# Tuning an antibody against a helix-turn-helix protein

Our target was a helix-turn-helix domain-containing protein from Micrococcaceae: MDKQDLPVITTQATVLEWLTPTEICHELQIPLQTFYQWRSRGVGPHAYRIGKHLRVSKADFEAWLVLRSDP

We started from this antibody Fv: VH: EVQLQQSGAELVRPGASVKLSCKASGYTFTNSAAHWVKQTPVHGLEWIGAIDVKNGEIVYNQKFKGKATLTADISSTTAYMELRSLTSEDSAVYFCISRNVEERKAYWGQGTTLTVSS VL: DIVMTQSPSSLAVSAGEKVTLSCKSSQSLLIKIFKKNLFAWYQQKPGLSPTLLIYWASTRYSGVPDRFTGSGSGTDFTLTITSVQAEDLAVYYCKQALITQTFGGGTKLEIK

The two are predicted to dock like this:
């Protein structure tokens, strides 16, 4: 599955945006392996598996950052 | 009303361990992360680490790995930090901070003074 | 590890003066997809717990007077206090929170 097959969920006029593990790691300046280690330990931002691909919503990434950082 | 009540001052001997507590009330404890900060005159404020209360994820400052252990007890709404193998370098004021996702607010406890002395 | 370097380490000014405090990060703190820097300023008055002044580099926390202004992005950040008042006597700390958290060494502000 690729990004064009991701569901677009419109609730209360909102549209979910999706990020790949590579995009998240680029923003956080960490190796991709760190993201997958988080996944194997049951931690890190919430992710959905769509086929063989992992996706994280922008909202879930922000929520995870908030808990680990300043307000 | 949100409150963080930290345990009282501790006077301990070198080599011992101590477990500091931070009792939370007035918010949903499981929707929070508990952070701990050390303060000394020499080093100022130093972040020790944080624990996500719901899923138990912990991140440590590398300097404090092996020194500090963070836990949380959901049933008592209390976060804990254990410091082991105490030395005089561990004498400090320790703050707990609760980070609440829903309100995007952080609440600081009043601090616990730890004195390590023979 | 991300190093946070504050300057000056201390200063003393008269009430009503403008002060500017600097903080530099050893790596960028900008999360580009959110256009936000994971950077904050804290104030600690004598004998009290630290309090949050500014988060996301430039957003005032609730109740913070508008004489406190945060600016900067990436690696260079500034706290400006216009018309300093006697109650602003404190140590000011910057902090990064990209993955772990690191405080700067602090800037001690005294009012003459």
């Amino acid at each position: 599955m690729d990004k064009q097959d991701l569901p677009v969920i419109t609730t209360q006029a909102t549209v979910l945006e999706w990020l790949t593990p590579t995009e998240i790691c680029h923003e956080l300046q960490i190796p991709l392996q760190t993201f997958y280690q988080w996944r194997s330990r049951g931690v890190g931002p919430h992710a959905y598996r769509i086929g063989k691909h992992l996706r994280v919503s922008k909202a879930d990434f922000e929520a995870w950052l908030v808990l680990r950082s300043d307000p | 009303e949100v409150q963080l009540q930290q345990s009282g001052a501790e006077l301990v001997r070198p080599g011992a361990s101590v477990k500091l507590s931070c009792k939370a009330s007035g918010y949903t404890f499981t929707n929070s992360a508990a952070h701990w900060v050390k303060q000394t005159p020499v080093h100022g404020l130093e972040w020790i680490g944080a624990i996500d209360v719901k899923n138990g994820e912990i991140v440590y400052n590398q300097k404090f790995k092996g020194k500090a252990t963070l836990t949380a007890d959901i049933s008592s709404t209390t976060a804990y930090m254990e410091l082991r193998s105490l030395t005089s370098e561990d004498s400090a004021v320790y703050f707990c901070i609760s980070r609440n996702v829903e309100e995007r607010k952080a609440y600081w406890g009043q601090g616990t003074t730890l004195t390590v002395s023979s | 590890d991300i190093v946070m370097t504050q300057s000056p380490s201390s200063l003393a000014v008269s009430a009503g003066e403008k002060v500017t405090l600097s903080c530099k990060s050893s790596q960028s703190l900008l999360i580009k997809i959110f256009k936000k820097n994971l950077f904050a300023w804290y104030q600690q008055k004598p004998g009290l717990s630290p309090t949050l002044l500014i988060y996301w580099a430039s957003t005032r926390y609730s109740g913070v007077p508008d004489r406190f202004t945060g600016s900067g992005s990436g690696t260079d950040f500034t706290l400006t206090i216009t018309s300093v008042q006697a109650e602003d006597l404190a140590v000011y700390y910057c902090k990064q929170a990209l993955i772990t958290q690191t405080f700067g060494g602090g800037t001690k502000l005294e009012i003459k």

The site brought together a stretch around Glu27 to Ile30, the helix carrying Lys58 to Arg68, and the tail that ends in Asp70 and Pro71. The antibody's light chain reached all of these, while its heavy chain sat mainly around Val66, Leu67 and Arg68.

I'll mark antibody residues H: or L: for heavy or light, numbered sequentially along each chain, and leave target residues without a prefix. Every structure and every change in binding here came from computation, not measurement. At each step, a replacement was made in the running best and compared with it.

## Step 1: L:I99V

The L:I99V variant, set against the starting design, was predicted to be an equivalent binder. In CDR-L3, L:Ile99 had rested against Leu28 and Ile30. The shorter valine kept Leu28, let go of Ile30 and made a backbone hydrogen bond to Arg68. Those changes apparently balanced, and the starting design stayed.

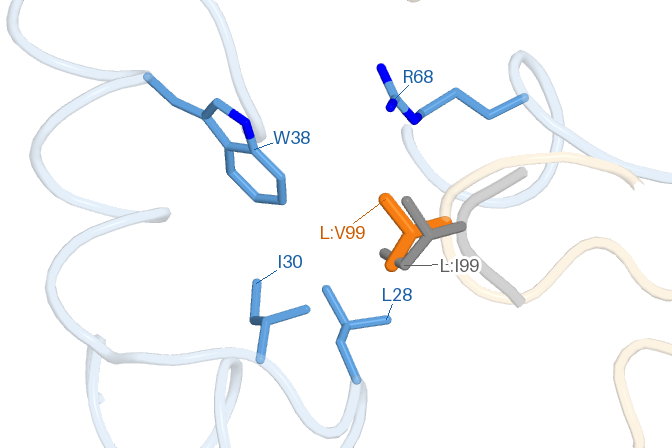
L:I99V near Leu28, Ile30, Trp38 and Arg68, with the old side chain gray, the new one orange and the target's residues blue. In every panel, a dashed line is a polar contact in that particular model; the description keeps to bonds found in a majority of the models.

## Step 2: H:E57D

H:E57D had no appreciable effect on predicted binding. The CDR-H2 glutamate had touched Val43, hydrogen-bonded to Trp64 and formed a salt bridge with Arg68. Aspartate, one carbon shorter, retained only Val43, which suggests those polar links were worth little on balance. Glutamate stayed.

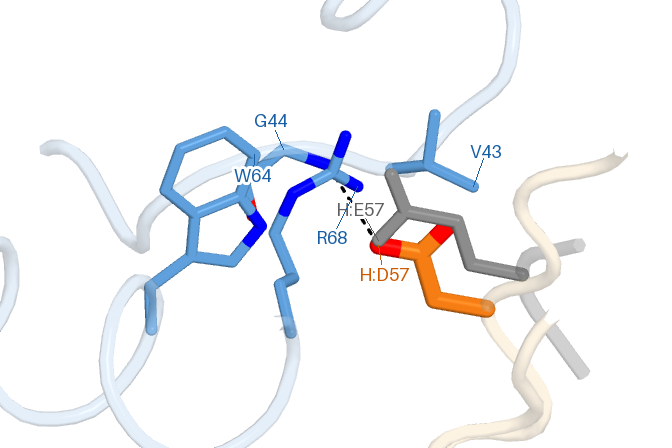
H:E57D beside Val43, Trp64 and Arg68.

## Step 3: L:I33V

When L:I33V was introduced, the modelled complex was tighter. This CDR-L1 residue sat against Leu19, Glu27 and Phe61, its backbone bonded to Lys58. Valine preserved all that, added packing against Lys58 and made a backbone hydrogen bond to Glu27. The smaller branched side chain may have let the loop settle closer. This became the running best.

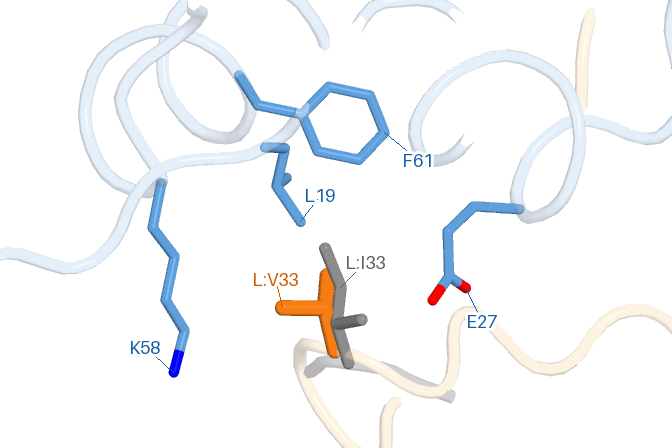
L:I33V among Leu19, Glu27, Lys58 and Phe61.

## Step 4: L:I99L

The predicted affinity conferred by L:I99L roughly equalled that of the running best. Leucine gave up isoleucine's contacts with Leu28 and Ile30, along with a backbone bond to Arg68, and leaned on Trp38 instead. One nonpolar partner seemed able to stand in for others, but isoleucine remained.

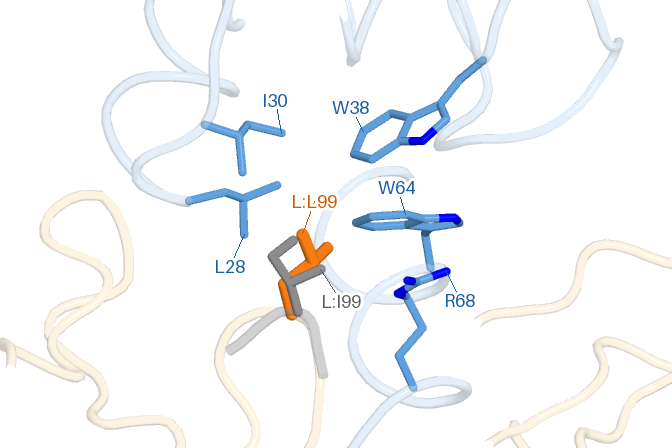
L:I99L with Leu28, Ile30, Trp38 and Arg68.

## Step 5: L:Q101A

The L:Q101A variant was computed to be a weaker binder than the running best. The CDR-L3 glutamine had hydrogen-bonded to the backbone of Arg68. Alanine, with neither the reach nor the amide, made no lasting contact. That bond probably helped hold the end of the target's helix, and glutamine was kept.

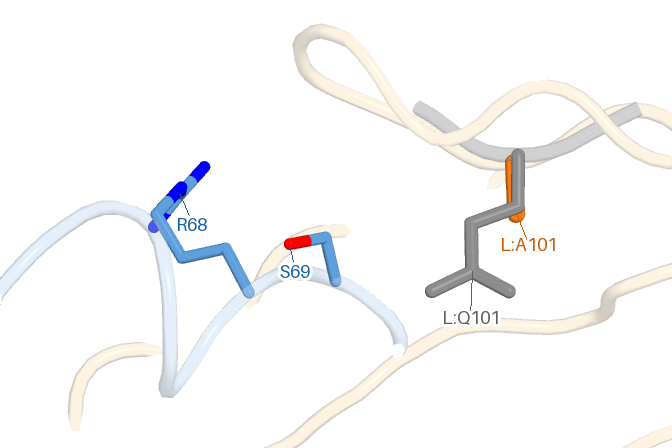
L:Q101A next to Arg68 and Ser69.

## Step 6: L:Y55D

So here was the deal with L:Y55D: it was predicted to bind worse. The framework tyrosine lay against Pro71, and so did the aspartate. But an aromatic ring gives proline a broad face to rest on, whereas a small carboxylate offers little surface and may have been repelled by Asp70. Tyrosine stayed.

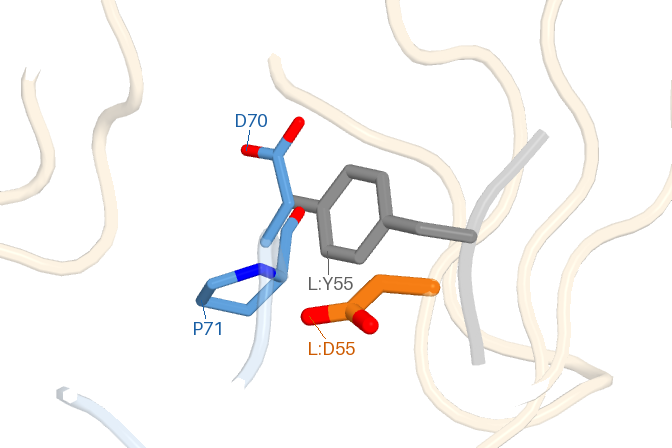
L:Y55D beside Asp70 and Pro71.

## Step 7: H:V101L

Set against the running best, the H:V101L variant was an equivalent binder in the prediction. Valine in CDR-H3 touched Leu67, and the longer leucine reached Val66 as well. Notice that an extra hydrophobic contact did not automatically buy anything. We continued with valine.

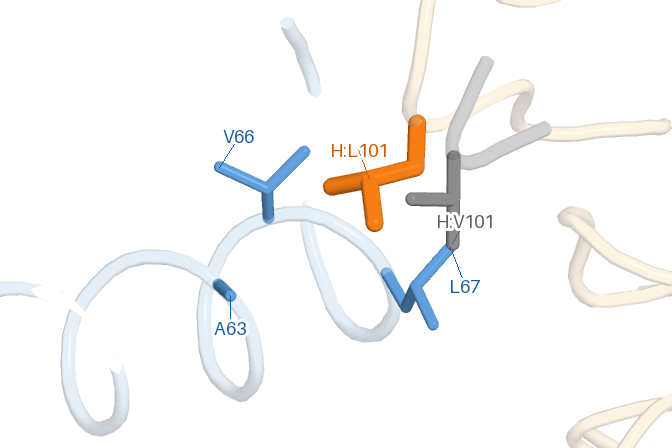
H:V101L near Ala63, Val66 and Leu67.

## Step 8: H:R104F

H:R104F weakened predicted binding. This CDR-H3 arginine had only grazed Glu62 and Pro71. Phenylalanine settled onto Val66 and Pro71, but H:Arg99 lost its own contact with Val66. The ring may have displaced its neighbour, and it also removed a positive charge near Glu62. Arginine was retained.

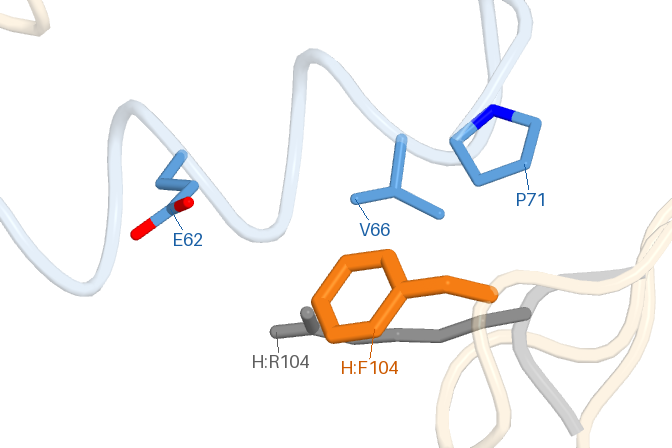
H:R104F with Glu62, Val66 and Pro71.

## Step 9: L:L98H

With L:L98H introduced, the complex was predicted to be weaker. In CDR-L3, leucine had met the target's Leu28. Histidine still did, and even hydrogen-bonded to its backbone, but L:Ile99 lost Ile30. A polar ring was probably a poor trade on this greasy patch, so leucine stayed.

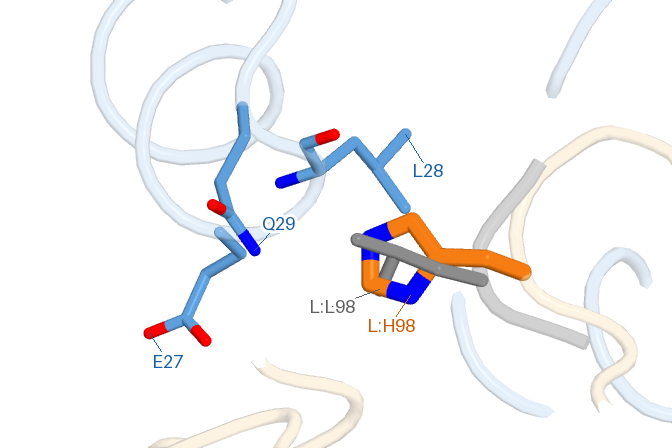
L:L98H beside Glu27, Leu28 and Gln29.

## Step 10: H:R99I

The computed affinity conferred by H:R99I exceeded that of the running best. This CDR-H3 arginine had bonded to the backbones of Val66 and Ser69 and lain across Val66, Ser69, Asp70 and Pro71. Isoleucine touched just Val66 and Pro71.

Now look at the neighbours. H:Arg104 came to rest on Pro71 and bonded to its backbone, while L:Lys95 bonded to the backbone of Ser69. A compact hydrophobe plausibly suited this spot and made room for them. The replacement joined L:I33V in the running best.

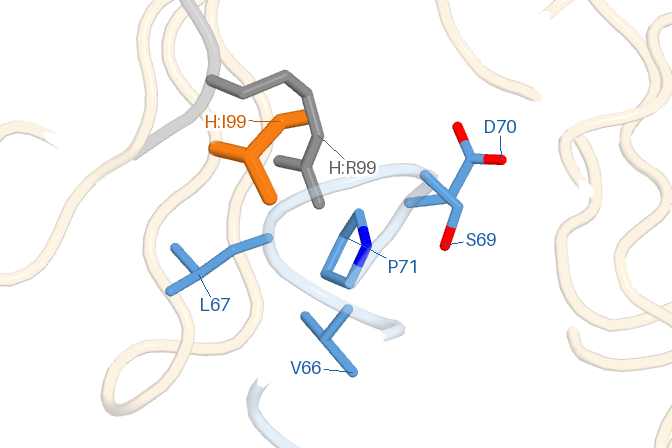
H:R99I among Val66, Ser69, Asp70 and Pro71.

## Step 11: L:A97S

The L:A97S variant was essentially no different from the running best in predicted binding. Both small side chains sat against Ser69 from CDR-L3. The added hydroxyl found no hydrogen bond to the target, and H:Ile99 slipped off Pro71 at no evident cost. Alanine remained.

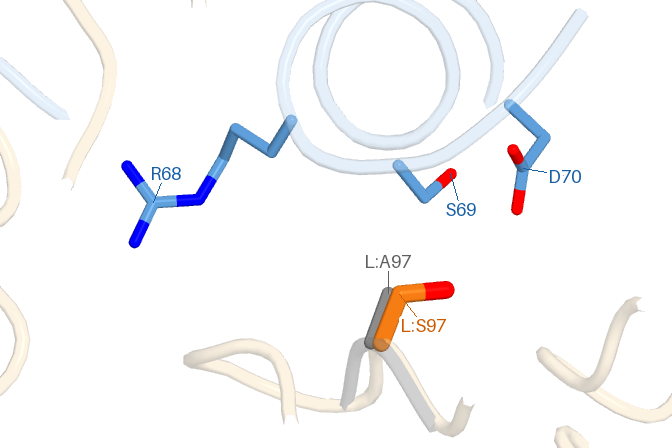
L:A97S near Arg68, Ser69 and Asp70.

## Step 12: L:I31W

Here was the story with L:I31W: it was predicted to bind far worse. The CDR-L1 isoleucine had rested on Glu27. With tryptophan, the complex could not be modelled reliably, so I can't give you new contacts. The bulky ring may simply not have fitted, and it was dropped.

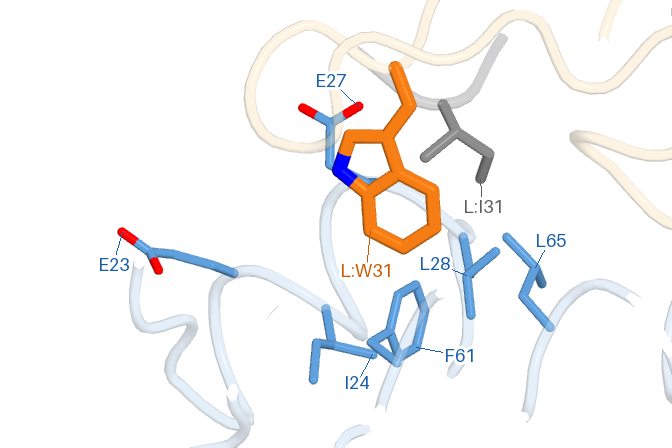
L:I31W with Glu27, Leu28, Phe61 and Leu65.

## Step 13: L:I31M

The L:I31M variant, set against the running best, was computed to be a far weaker binder. Methionine kept the Glu27 contact and extended to Leu28 and Phe61, so the contacts don't explain the loss. Taken with tryptophan, it suggests the loop relied on isoleucine's compact, branched shape, which we kept.

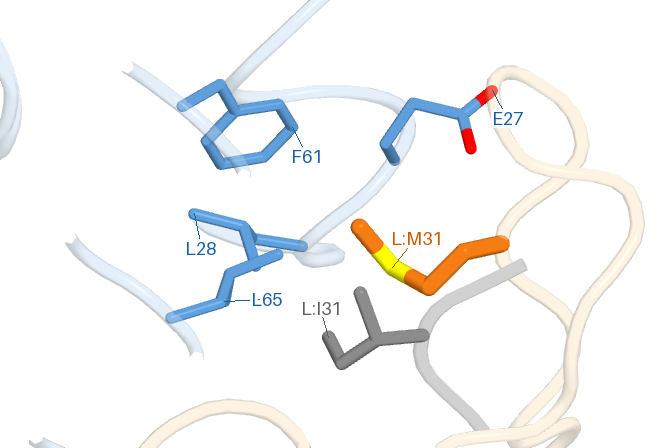
L:I31M beside Glu27, Leu28 and Phe61.

## Step 14: L:Y55E

L:Y55E weakened binding in the model. Tyrosine by now covered both Asp70 and Pro71, whereas glutamate only brushed Pro71. Elsewhere, H:Glu57 and H:Arg104 lost their bonds to the backbones of Gly44 and Pro71, respectively, and H:Val59 left Arg68. As with aspartate, trading a ring for an acid seemed ill suited to this acidic tail. Tyrosine stayed.

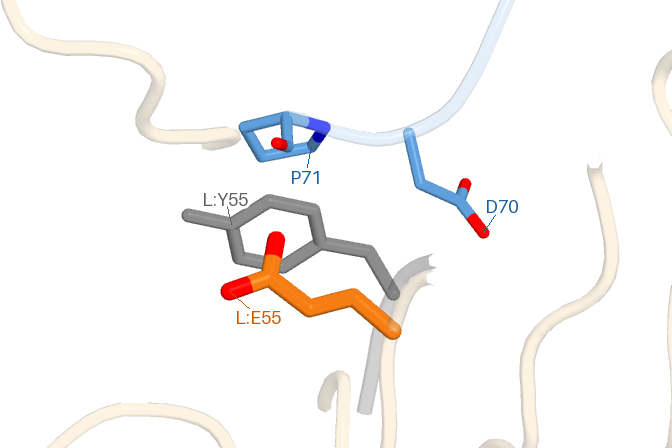
L:Y55E next to Asp70 and Pro71.

## Step 15: L:V33G

When L:V33G was introduced, the predicted complex was far weaker. Valine had nestled among Leu19, Glu27, Lys58 and Phe61, with a backbone bond to Glu27. The glycine variant yielded no trustworthy binding geometry. Removing the side chain presumably emptied that niche and loosened the loop, so valine was kept.

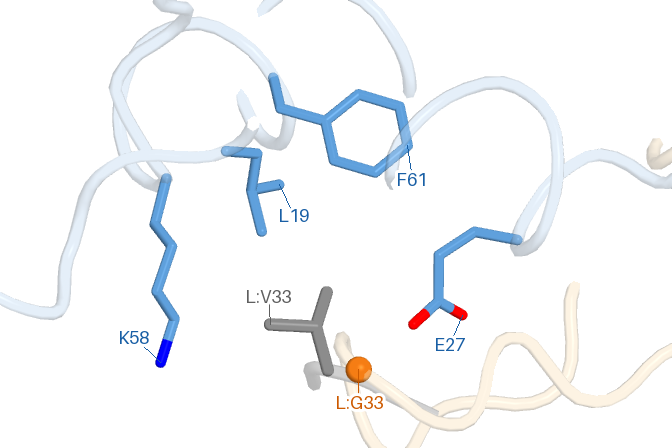
L:V33G, laid onto the earlier design's pose, with Leu19, Glu27, Lys58 and Phe61.

## Step 16: H:S32V

The expected affinity with H:S32V about matched that of the running best. In CDR-H1, serine and valine alike only skimmed Leu67. H:Ile99 lost Pro71, L:Lys95 its bond to Ser69 and L:Ile99 its bond to Arg68, apparently without consequence. The position looked peripheral, and serine remained.

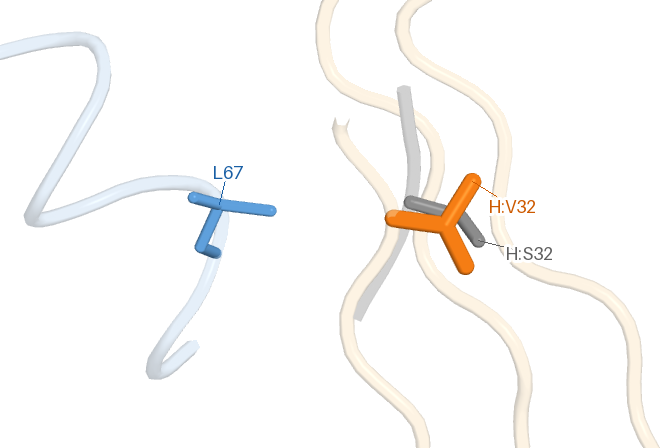
H:S32V near Leu67.

## Step 17: L:I99K

The L:I99K variant was a weaker predicted binder than the running best. Lysine abandoned Leu28, Ile30 and the backbone bond to Arg68, turning to lie against Gln29 and bond to its backbone. L:Gln27 lost its own bond to Gln29. Unlike valine and leucine, lysine found no hydrophobic partner, which may explain the difference. Isoleucine stayed.

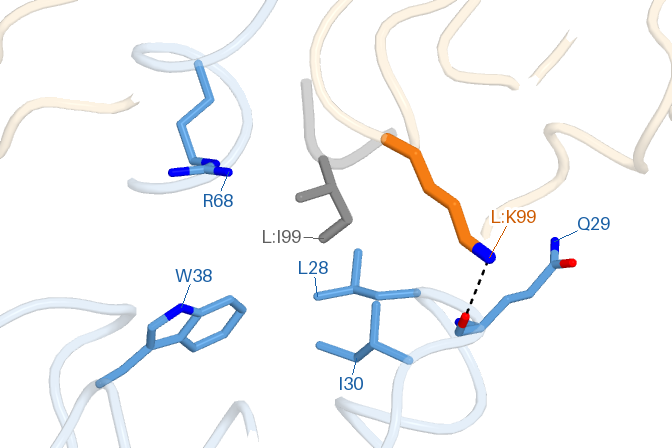
L:I99K with Leu28, Gln29, Ile30 and Arg68.

## Step 18: L:A57G

And here was the deal with L:A57G: it was predicted to bind better. Neither residue at this CDR-L2 position made steady contact with the target. Yet next door, L:Trp56 gained packing on Leu65 and a bond to the backbone of Pro71. H:Val101 also reached Ala63, while H:Val59 left Arg68. Glycine's backbone freedom may have let the tryptophan reposition, and the replacement was carried forward.

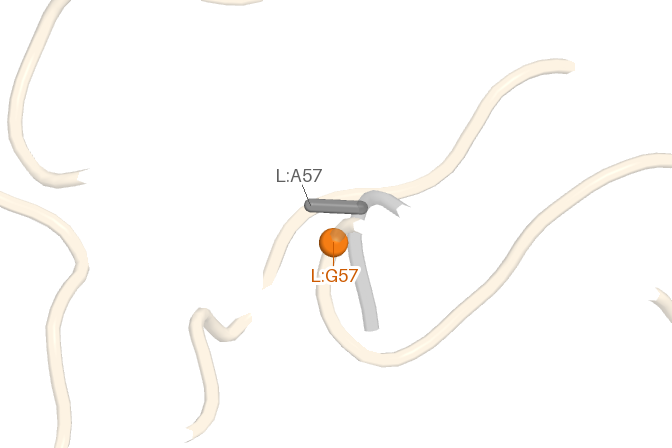
L:A57G, with no target residue close enough to be drawn.

## The final design

The overall best combined L:I33V + H:R99I + L:A57G. It was predicted to bind far better than the start, with a confidently modelled interface.

Here is its sequence: VH: EVQLQQSGAELVRPGASVKLSCKASGYTFTNSAAHWVKQTPVHGLEWIGAIDVKNGEIVYNQKFKGKATLTADISSTTAYMELRSLTSEDSAVYFCISINVEERKAYWGQGTTLTVSS VL: DIVMTQSPSSLAVSAGEKVTLSCKSSQSLLIKVFKKNLFAWYQQKPGLSPTLLIYWGSTRYSGVPDRFTGSGSGTDFTLTITSVQAEDLAVYYCKQALITQTFGGGTKLEIK

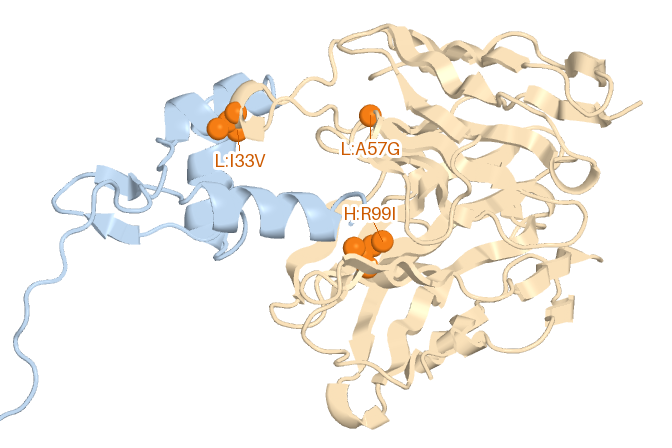
The whole final complex, with the target pale blue, the binder pale orange and the side chains that differ from the start as orange spheres.

## What this target wants

So what should you take away? Around Leu19, Glu27 and Phe61, the predictions favored compact, branched hydrophobes in CDR-L1: isoleucine at L:31 and valine at L:33. Tryptophan or methionine at the former, and glycine at the latter, brought the largest predicted losses.

Around Leu28 and Ile30, they favored aliphatic side chains. Leucine was preferred over histidine at L:98, while L:99 accepted isoleucine, valine or leucine but did worse with lysine.

Along the end of the helix and the tail, they favored isoleucine at H:99 against Val66 and Pro71, glutamine at L:101 to bond with the Arg68 backbone, and arginine over phenylalanine at H:104, which ended up salt-bridged to Glu62. Pro71 was better served by tyrosine than by either acid at L:55, and glycine at L:57 seemed to help L:Trp56 engage. L:Phe34 on the helix and L:Lys95 at Asp70 also belonged to the interface, though neither was varied.

The modest changes tried at H:32, H:57, H:101 and L:97 made little difference. Above all, the predictions favored a snug fit, and gave no reward for extra bulk or for polar groups on the hydrophobic patches, even when these added contacts.